Nanobody variants against ribosomal protein bS6

The starting design is a 119-residue nanobody whose three binding loops lie across the strands and adjoining loops of its target, small ribosomal subunit protein bS6 from Spirochaetaceae. All structures and binding outcomes here are computed, and none has been checked by experiment.

Target sequence: MPMVICPQGGTMTRRYEAVCVLRPEEDAFTKGKEQVRSELTELGATFVKEHDMGLRTFAYPIKKLNQGHYFIFEVDMEPEKAHQTETALKHKEDLLRFLMVRQEA

Starting design: EVQLVESGGGVVQPGGSLRLSCAASGSGGGVLYAYWYRQAAGIERELIATIGIFGTAGYVDSVKGRFTISRDNSENTMYLQMNSLRAEDTGLYYCAALILINLQANIYWGQGTLVTVSS

Structure prediction before any mutation:
């Protein structure tokens, strides 16, 4: 008999890729990356992996930038908290885009 | 500008194998998630396999153990290895991808490649 193996409510965790597009300047990238880590930590994330995808060129300039620095945290966290992270990070100066992508598997 | 092009479809006998490819040109390396769907005649398109940025794959029960999704990020290409094919696997196979371009994440679709499993 199959069972749902995830607990219900605030103890259920899921695996997410926290996709960050940060400013390309070294200092701004480092500052923005650590701000994301801090917010995820405050919202209860357990960190699994990090992947620095490097600088990637936009098809056209955005906010006077030709590139962004892509960085991904792989985390376990509660879905409610993952959604809160997107809201909490909306206004960070050094973070051009933030997206929580839930891993399906 | 972004194009997903499937290839590798064809006619095989039951028990046979096929390898489908999906090339994501114009993606700029921004493919976050990739998917394979299939659509049999008279049935809604169904998701059958997924693969994330770190290569973690997911499958529906009907293909688990027979199909393997993979991706080669250096070539912006994903694959579906289909083994032990059955008549019920016949259908039009679509790749799809969640691609982040210019700070926007959108789903893009290929046009499909036909797989026919018959004796």
């Amino acid at each position: 008999m199959p069972m749902v193996i995830c607990p219900q409510g605030g103890t259920m965790t899921r695996r997410y890729e926290a996709v960050c597009v940060l400013r390309p300047e070294e200092d701004a990238f480092t500052k923005g990356k650590e701000q994301v880590r801090s917010e995820l930590t405050e919202l209860g994330a357990t960190f699994v992996k990090e992947h620095d995808m490097g600088l990637r060129t936009f098809a056209y300039p955005i906010k006077k930038l030709n590139q962004g620095h892509y960085f991904i945290f792989e985390v376990d966290m509660e879905p409610e908290k993952a959604h809160q992270t997107e809201t909490a990070l909306k206004h960070k100066e050094d973070l051009l885009r933030f997206l929580m992508v839930r891993q399906e598997a | 500008e972004v194009q997903l092009v499937e290839s590798g479809g064809g006619v095989v006998q039951p028990g046979g194998s096929l390898r489908l490819s999906c090339a994501a040109s114009g993606s700029g390396g921004g493919v976050l998630y990739a998917y394979w769907y299939r659509q049999a005649a008279g049935i809604e398109r169904e998701l059958i396999a997924t693969i994330g940025i770190f290569g973690t794959a997911g499958y529906v029960d009907s293909v688990k153990g027979r199909f393997t999704i993979s991706r080669d990020n250096s070539e912006n290409t994903m694959y579906l290895q289909m083994n032990s094919l059955r008549a019920e696997d016949t259908g039009l196979y679509y790749c799809a991808a969640l691609i982040l371009i210019n700070l926007q994440a959108n789903i893009y679709w290929g046009q499909g490649t036909l797989v026919t499993v018959s004796s």

Residues are numbered sequentially along each chain, not by an antibody scheme. In CDR1, the backbones of Gly28 and Gly29 hydrogen-bond to target Arg56, while Leu32 and Tyr33 rest on the strands. CDR2 sets Ile53 and Phe54 against target Glu17 and Ile72. In CDR3, Leu100 meets target Tyr70, and Asn102 and Leu103 lie along the target loop spanning Phe58 to Ile62. Each variant carries one binder substitution and is compared with the parent, the best design up to that point.

1. How is Leu103Ser predicted to affect complex formation? Result: It is disfavoured. Leucine nestles among target Val21, Phe58, Ile62, Leu96 and Arg97, and with serine no reliable pose emerges. A small polar side chain probably leaves this largely hydrophobic pocket unfilled.

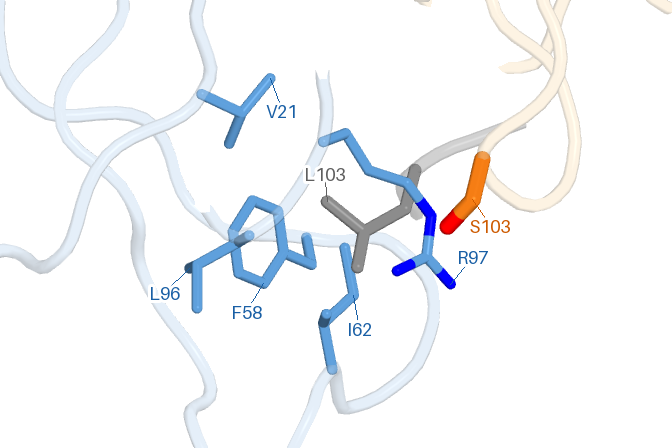
Leu103Ser, with the old side chain in gray, the new one in orange, and target Val21, Phe58, Ile62 and Leu96 in blue. The close-ups each come from a single predicted structure, whose polar contacts are dashed; the text counts only contacts that most of the models share.

2. What is the binding outcome of Asn102Trp? Result: A predicted reduction. Asparagine hydrogen-bonds to the backbone of target Ala59 and touches Tyr60 and Ile62. The variant cannot be placed with confidence, perhaps because the bulky indole cannot reproduce the amide's fit.

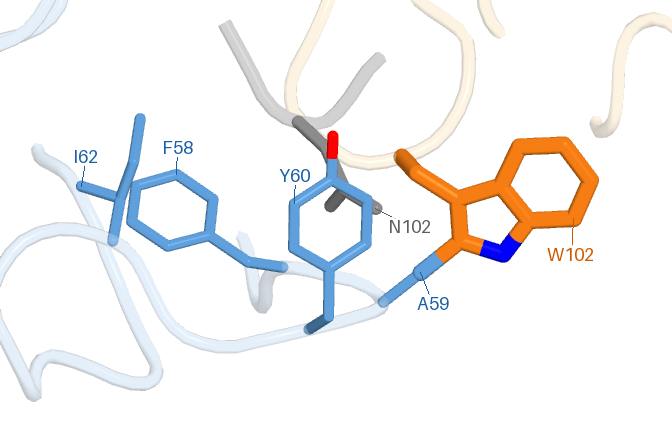
Asn102Trp beside target Ala59, Tyr60 and Ile62.

3. Would Gly58Val bind less well than the parent? Result: No, it is expected to bind about as well. Valine turns a glancing contact between CDR2 and target Ala105 into packing, but that terminal residue seems to offer little. The parent keeps glycine.

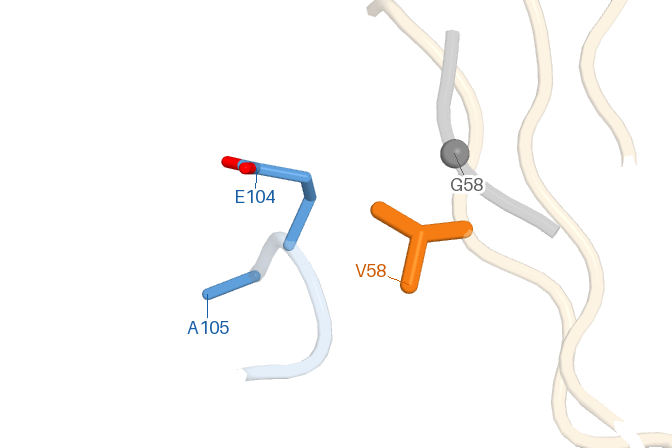
Gly58Val near target Glu104 and Ala105.

4. Briefly, what does Ile53Lys do to binding? Result: It is predicted to impair it. Isoleucine lies against target Glu17 and Ile72. Lysine could in principle pair with the glutamate, yet its pose is uncertain, suggesting that nonpolar packing matters more here.

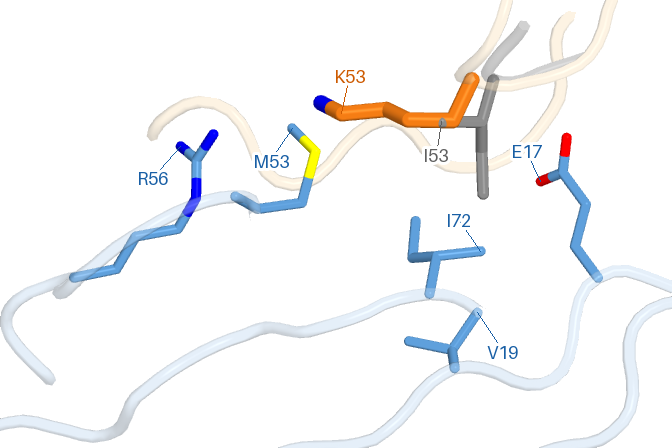
Ile53Lys with target Glu17, Met53 and Ile72.

5. Is Phe54Lys a gain, a loss or neutral for binding? Result: A predicted loss. The ring contacts target Glu17, His51, Ile72 and Glu74, whereas lysine yields no dependable complex. The two nearby acids apparently do not make up for the missing hydrophobic surface.

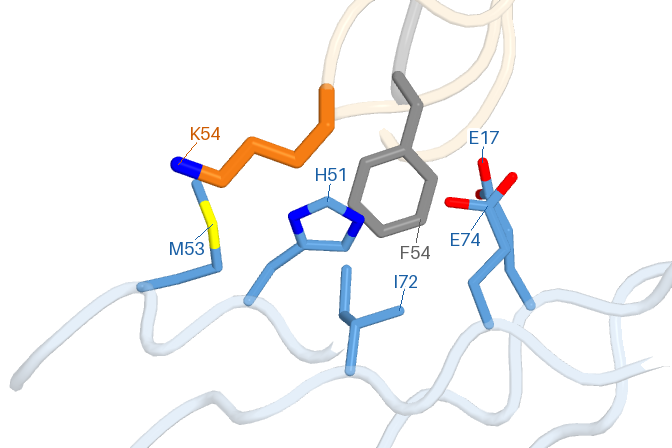
Phe54Lys with target Glu17, His51, Ile72 and Glu74.

6. How is Phe54Leu predicted to affect complex formation? Result: It is strongly favoured. Leucine settles against target Lys49 and His51. Binder Tyr33 gains hydrogen bonds to the backbones of target Glu17 and Val101, plus contact with Arg102, while binder Gly29 loses its bond to target Arg56. The smaller nonpolar side chain may let the neighbouring loop seat better. This variant becomes the parent.

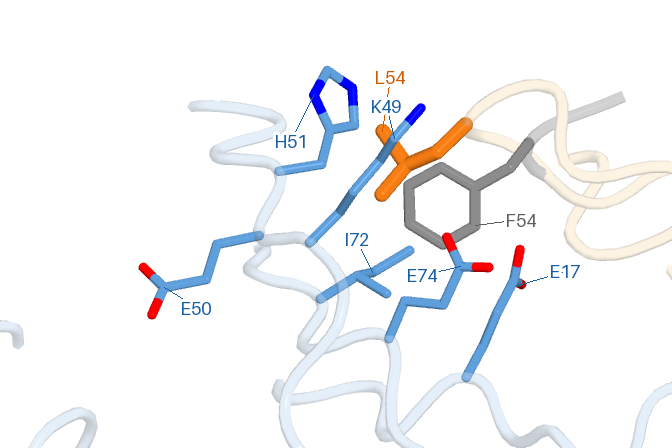
Phe54Leu among target Glu17, Lys49, His51 and Glu74.

7. What is the binding outcome of Gly58Leu? Result: A large predicted reduction. Leucine presses on target Gln103 and Ala105, which glycine only grazes, and binder Leu54 reaches target Glu74. These added contacts do not explain the drop.

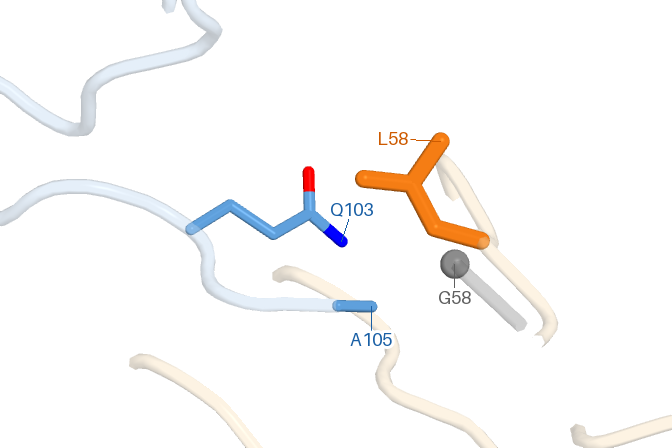
Gly58Leu beside target Gln103 and Ala105.

8. Would Leu100Phe bind less well than the parent? Result: Yes, far less well, by prediction. Leucine leans on target Tyr70. Although two aromatic rings can stack, this variant finds no convincing pose, so the space may not accommodate a larger, rigid group.

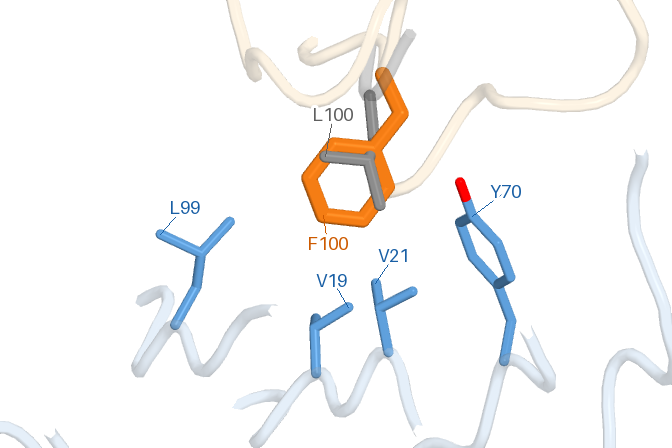
Leu100Phe laid onto the parent's pose, with target Val21, Tyr70 and Leu99.

9. Briefly, what does Leu103Pro do to binding? Result: It is predicted to impair it severely. Leucine occupies the pocket and makes a backbone hydrogen bond to target Arg97, while the variant's placement is unreliable. Proline is shorter, lacks a backbone NH and restricts the loop, any of which could spoil the fit.

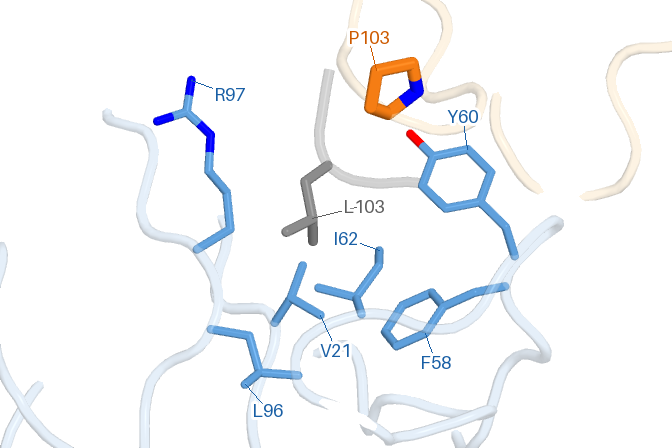
Leu103Pro laid onto the parent's pose, with target Val21, Ile62, Leu96 and Arg97.

10. Is Leu54Tyr a gain, a loss or neutral for binding? Result: A large predicted loss. Leucine's contacts with target Lys49 and His51 give way to an uncertain pose. Taken with phenylalanine's showing here, this suggests that a large ring fits poorly.

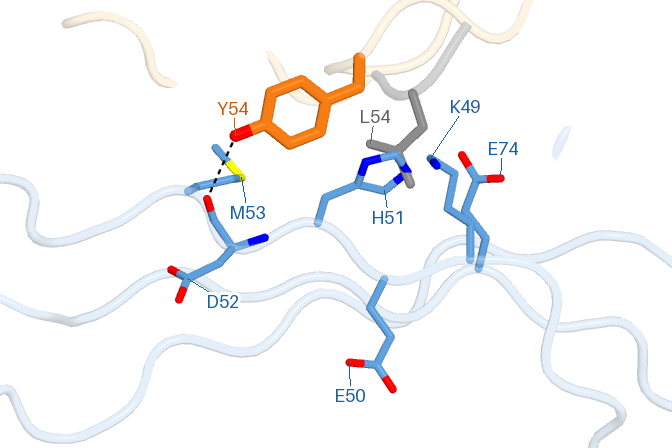
Leu54Tyr near target Lys49, His51 and Glu74.

11. How is Leu103Asn predicted to affect complex formation? Result: It is strongly disfavoured. No trustworthy pose replaces leucine's fit against target Val21, Ile62 and Leu96. Asparagine is close to leucine in size, so its polarity is the likely problem.

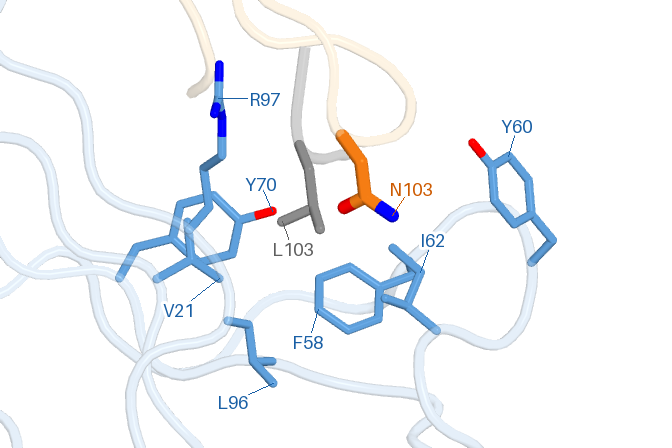
Leu103Asn laid onto the parent's pose, with target Val21, Phe58, Ile62 and Leu96.

12. What is the binding outcome of Asn102Phe? Result: A predicted reduction. Asparagine lines the target loop and bonds to Ala59 and Tyr70, but phenylalanine touches only Tyr60, and the nanobody shifts. Binder Glu1 and Gly29 find hydrogen bonds to target Tyr60 and Thr57, while binder Gly28 and Leu32 lose their holds on target Arg56 and Val19. As with tryptophan, a ring seems a poor replacement for the amide.

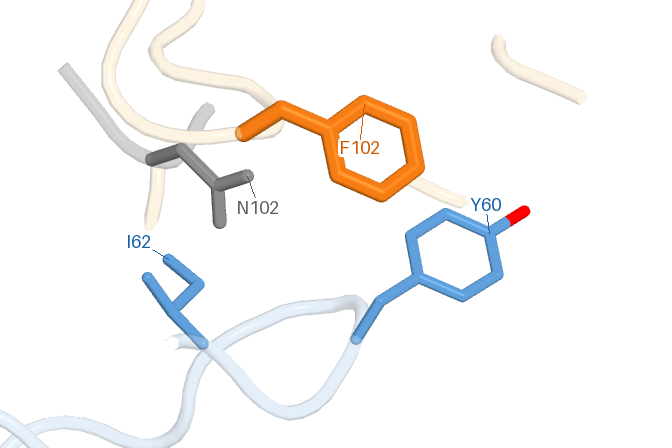
Asn102Phe with the parent laid onto the new pose, beside target Tyr60 and Ile62.

13. Would Tyr33Lys bind less well than the parent? Result: No, it is expected to bind better. Tyrosine hydrogen-bonds to the backbones of target Glu17, Val101 and Gln103. Lysine keeps contact with Val101, bonds to the Arg102 backbone and forms a salt bridge with Glu104. Binder Gly29, Gly52 and Leu54 gain backbone hydrogen bonds, while binder Leu47, Ile53 and Thr56 give up some contact. The charge pair plausibly helps outweigh the losses, and Lys33 is carried forward alongside Leu54.

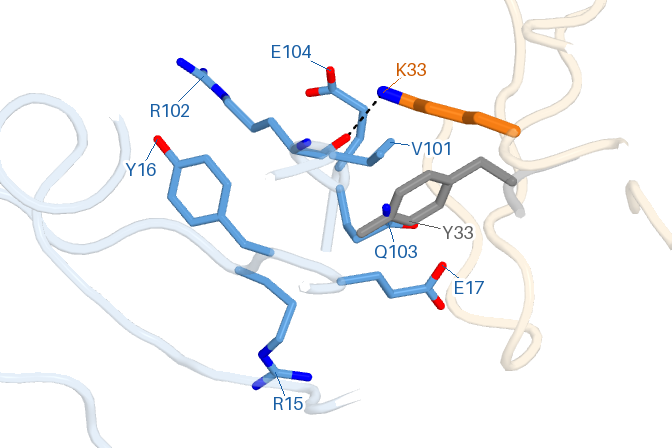
Tyr33Lys with target Glu17, Val101, Arg102 and Glu104.

14. Briefly, what does Leu103Phe do to binding? Result: It is predicted to impair it greatly. The ring retains target Ile62, Leu96 and Arg97 but misses Val21 and Phe58. Although a backbone bond to Arg97 forms, binder Asn102 and Gly28 lose hydrogen bonds to target Tyr60 and Arg56. The pocket appears to select for shape as well as hydrophobicity.

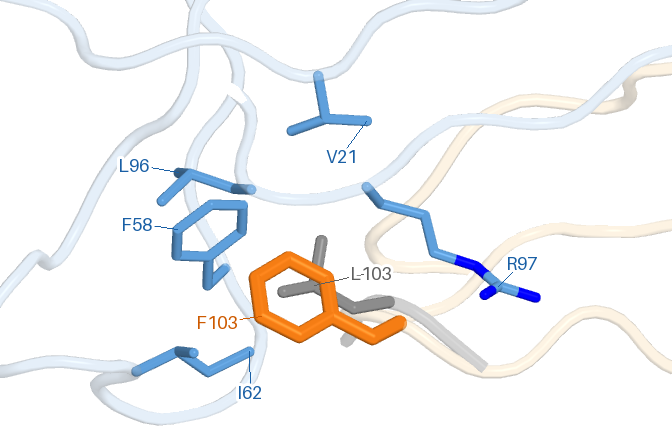
Leu103Phe among target Val21, Phe58, Ile62, Leu96 and Arg97.

15. Is Leu54His a gain, a loss or neutral for binding? Result: A large predicted loss. In this parent, leucine spans target Glu17, Lys49, His51, Ile72 and Glu74. Histidine hydrogen-bonds to both glutamates but leaves Lys49 and Ile72, and binder Gly28 and Thr56 lose hydrogen bonds. The polar contacts seem not to repay the lost packing.

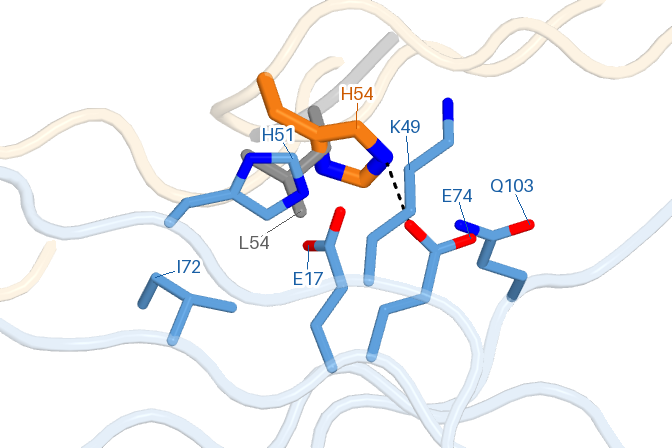
Leu54His with target Glu17, Lys49, His51, Ile72 and Glu74.

16. How is Leu100Arg predicted to affect complex formation? Result: It is strongly disfavoured. Leucine sits against target Tyr70, and with arginine the binding arrangement is unresolved. A long, charged side chain probably suits this mostly nonpolar spot poorly, and like phenylalanine it may be too big.

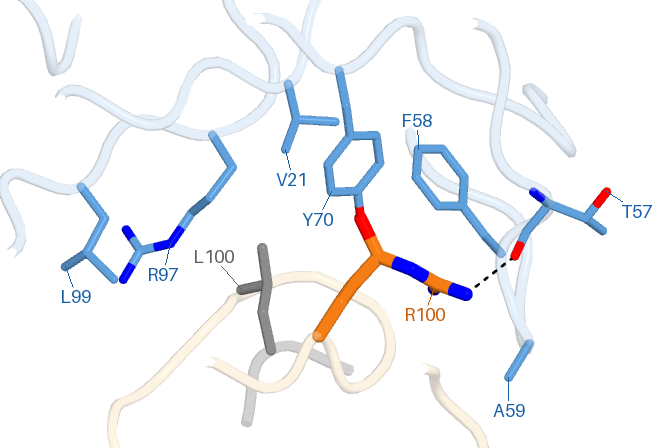
Leu100Arg near target Tyr70, Arg97 and Leu99.

17. What is the binding outcome of Lys33Leu? Result: A large predicted reduction. Leucine still touches target Val101 but makes neither the salt bridge to Glu104 nor the bond to Arg102. Binder Asn102 also loses its bond to target Tyr60. Since tyrosine makes hydrogen bonds here too, the position appears to need a polar tip.

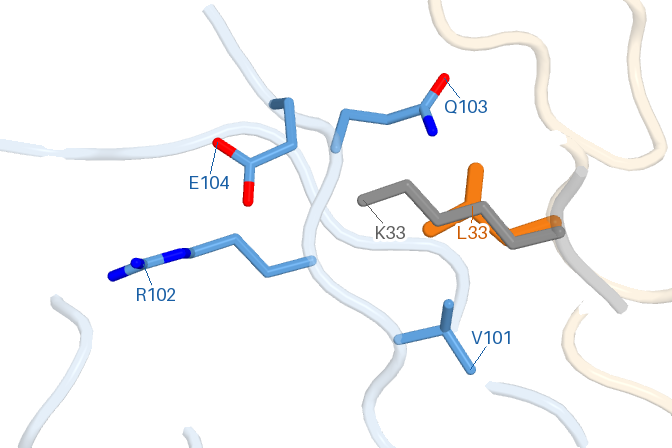
Lys33Leu beside target Val101, Arg102 and Glu104.

18. Would Gly30Leu bind less well than the parent? Result: No, it is modelled to bind better. Glycine only brushes target Arg56, whereas leucine reaches from CDR1 to cover Met53, Arg56 and Tyr70. Binder Leu32 and Leu100 pick up target Val101 and Leu99, while binder Gly28 and Leu98 release target Arg56 and Val101. Burying more of this patch is the likely benefit, and the substitution is kept.

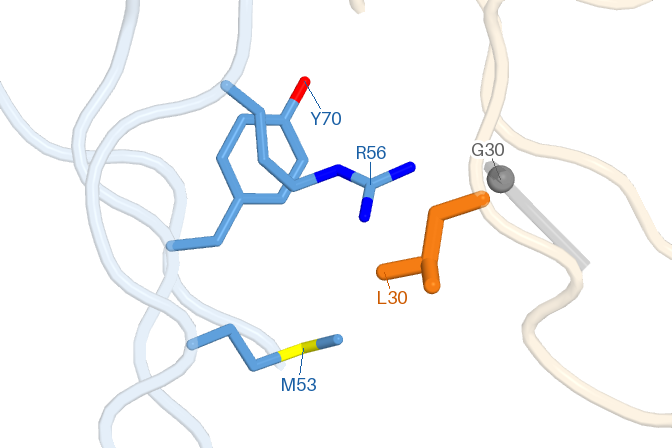
Gly30Leu with target Met53, Arg56 and Tyr70.

The best design overall is Gly30Leu/Tyr33Lys/Phe54Leu, which has a confidently modelled interface and is predicted to bind far better than the start.

Final design: EVQLVESGGGVVQPGGSLRLSCAASGSGGLVLKAYWYRQAAGIERELIATIGILGTAGYVDSVKGRFTISRDNSENTMYLQMNSLRAEDTGLYYCAALILINLQANIYWGQGTLVTVSS

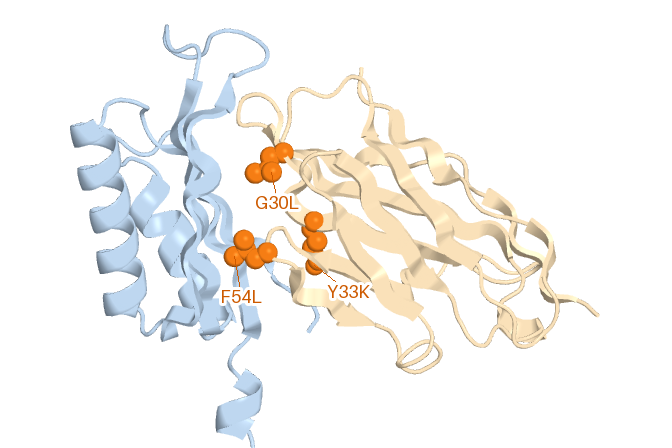
The whole final complex, with the target in pale blue, the binder in pale orange and the side chains that differ from the start as orange spheres.

What does this target want from a binder? The predictions favour leucine at four binder positions: 103 in the pocket around target Val21, Phe58, Ile62 and Leu96; 54 against target Lys49, His51 and Ile72; 100 near target Tyr70 and Leu99; and 30 over target Met53 and Arg56. Binder Ile53 adds nonpolar packing on target Ile72. They also favour two polar anchors, an amide at binder position 102 for the backbone of the target loop and a lysine at 33 for target Glu104.

They argue against the aromatic replacements tried at binder positions 54, 100, 102 and 103, positive charge at 53, 54 and 100, and polar residues or proline at 103. Leucine fares badly at 33, where it removes polar bonds, and at 58, where added contact brings no predicted benefit.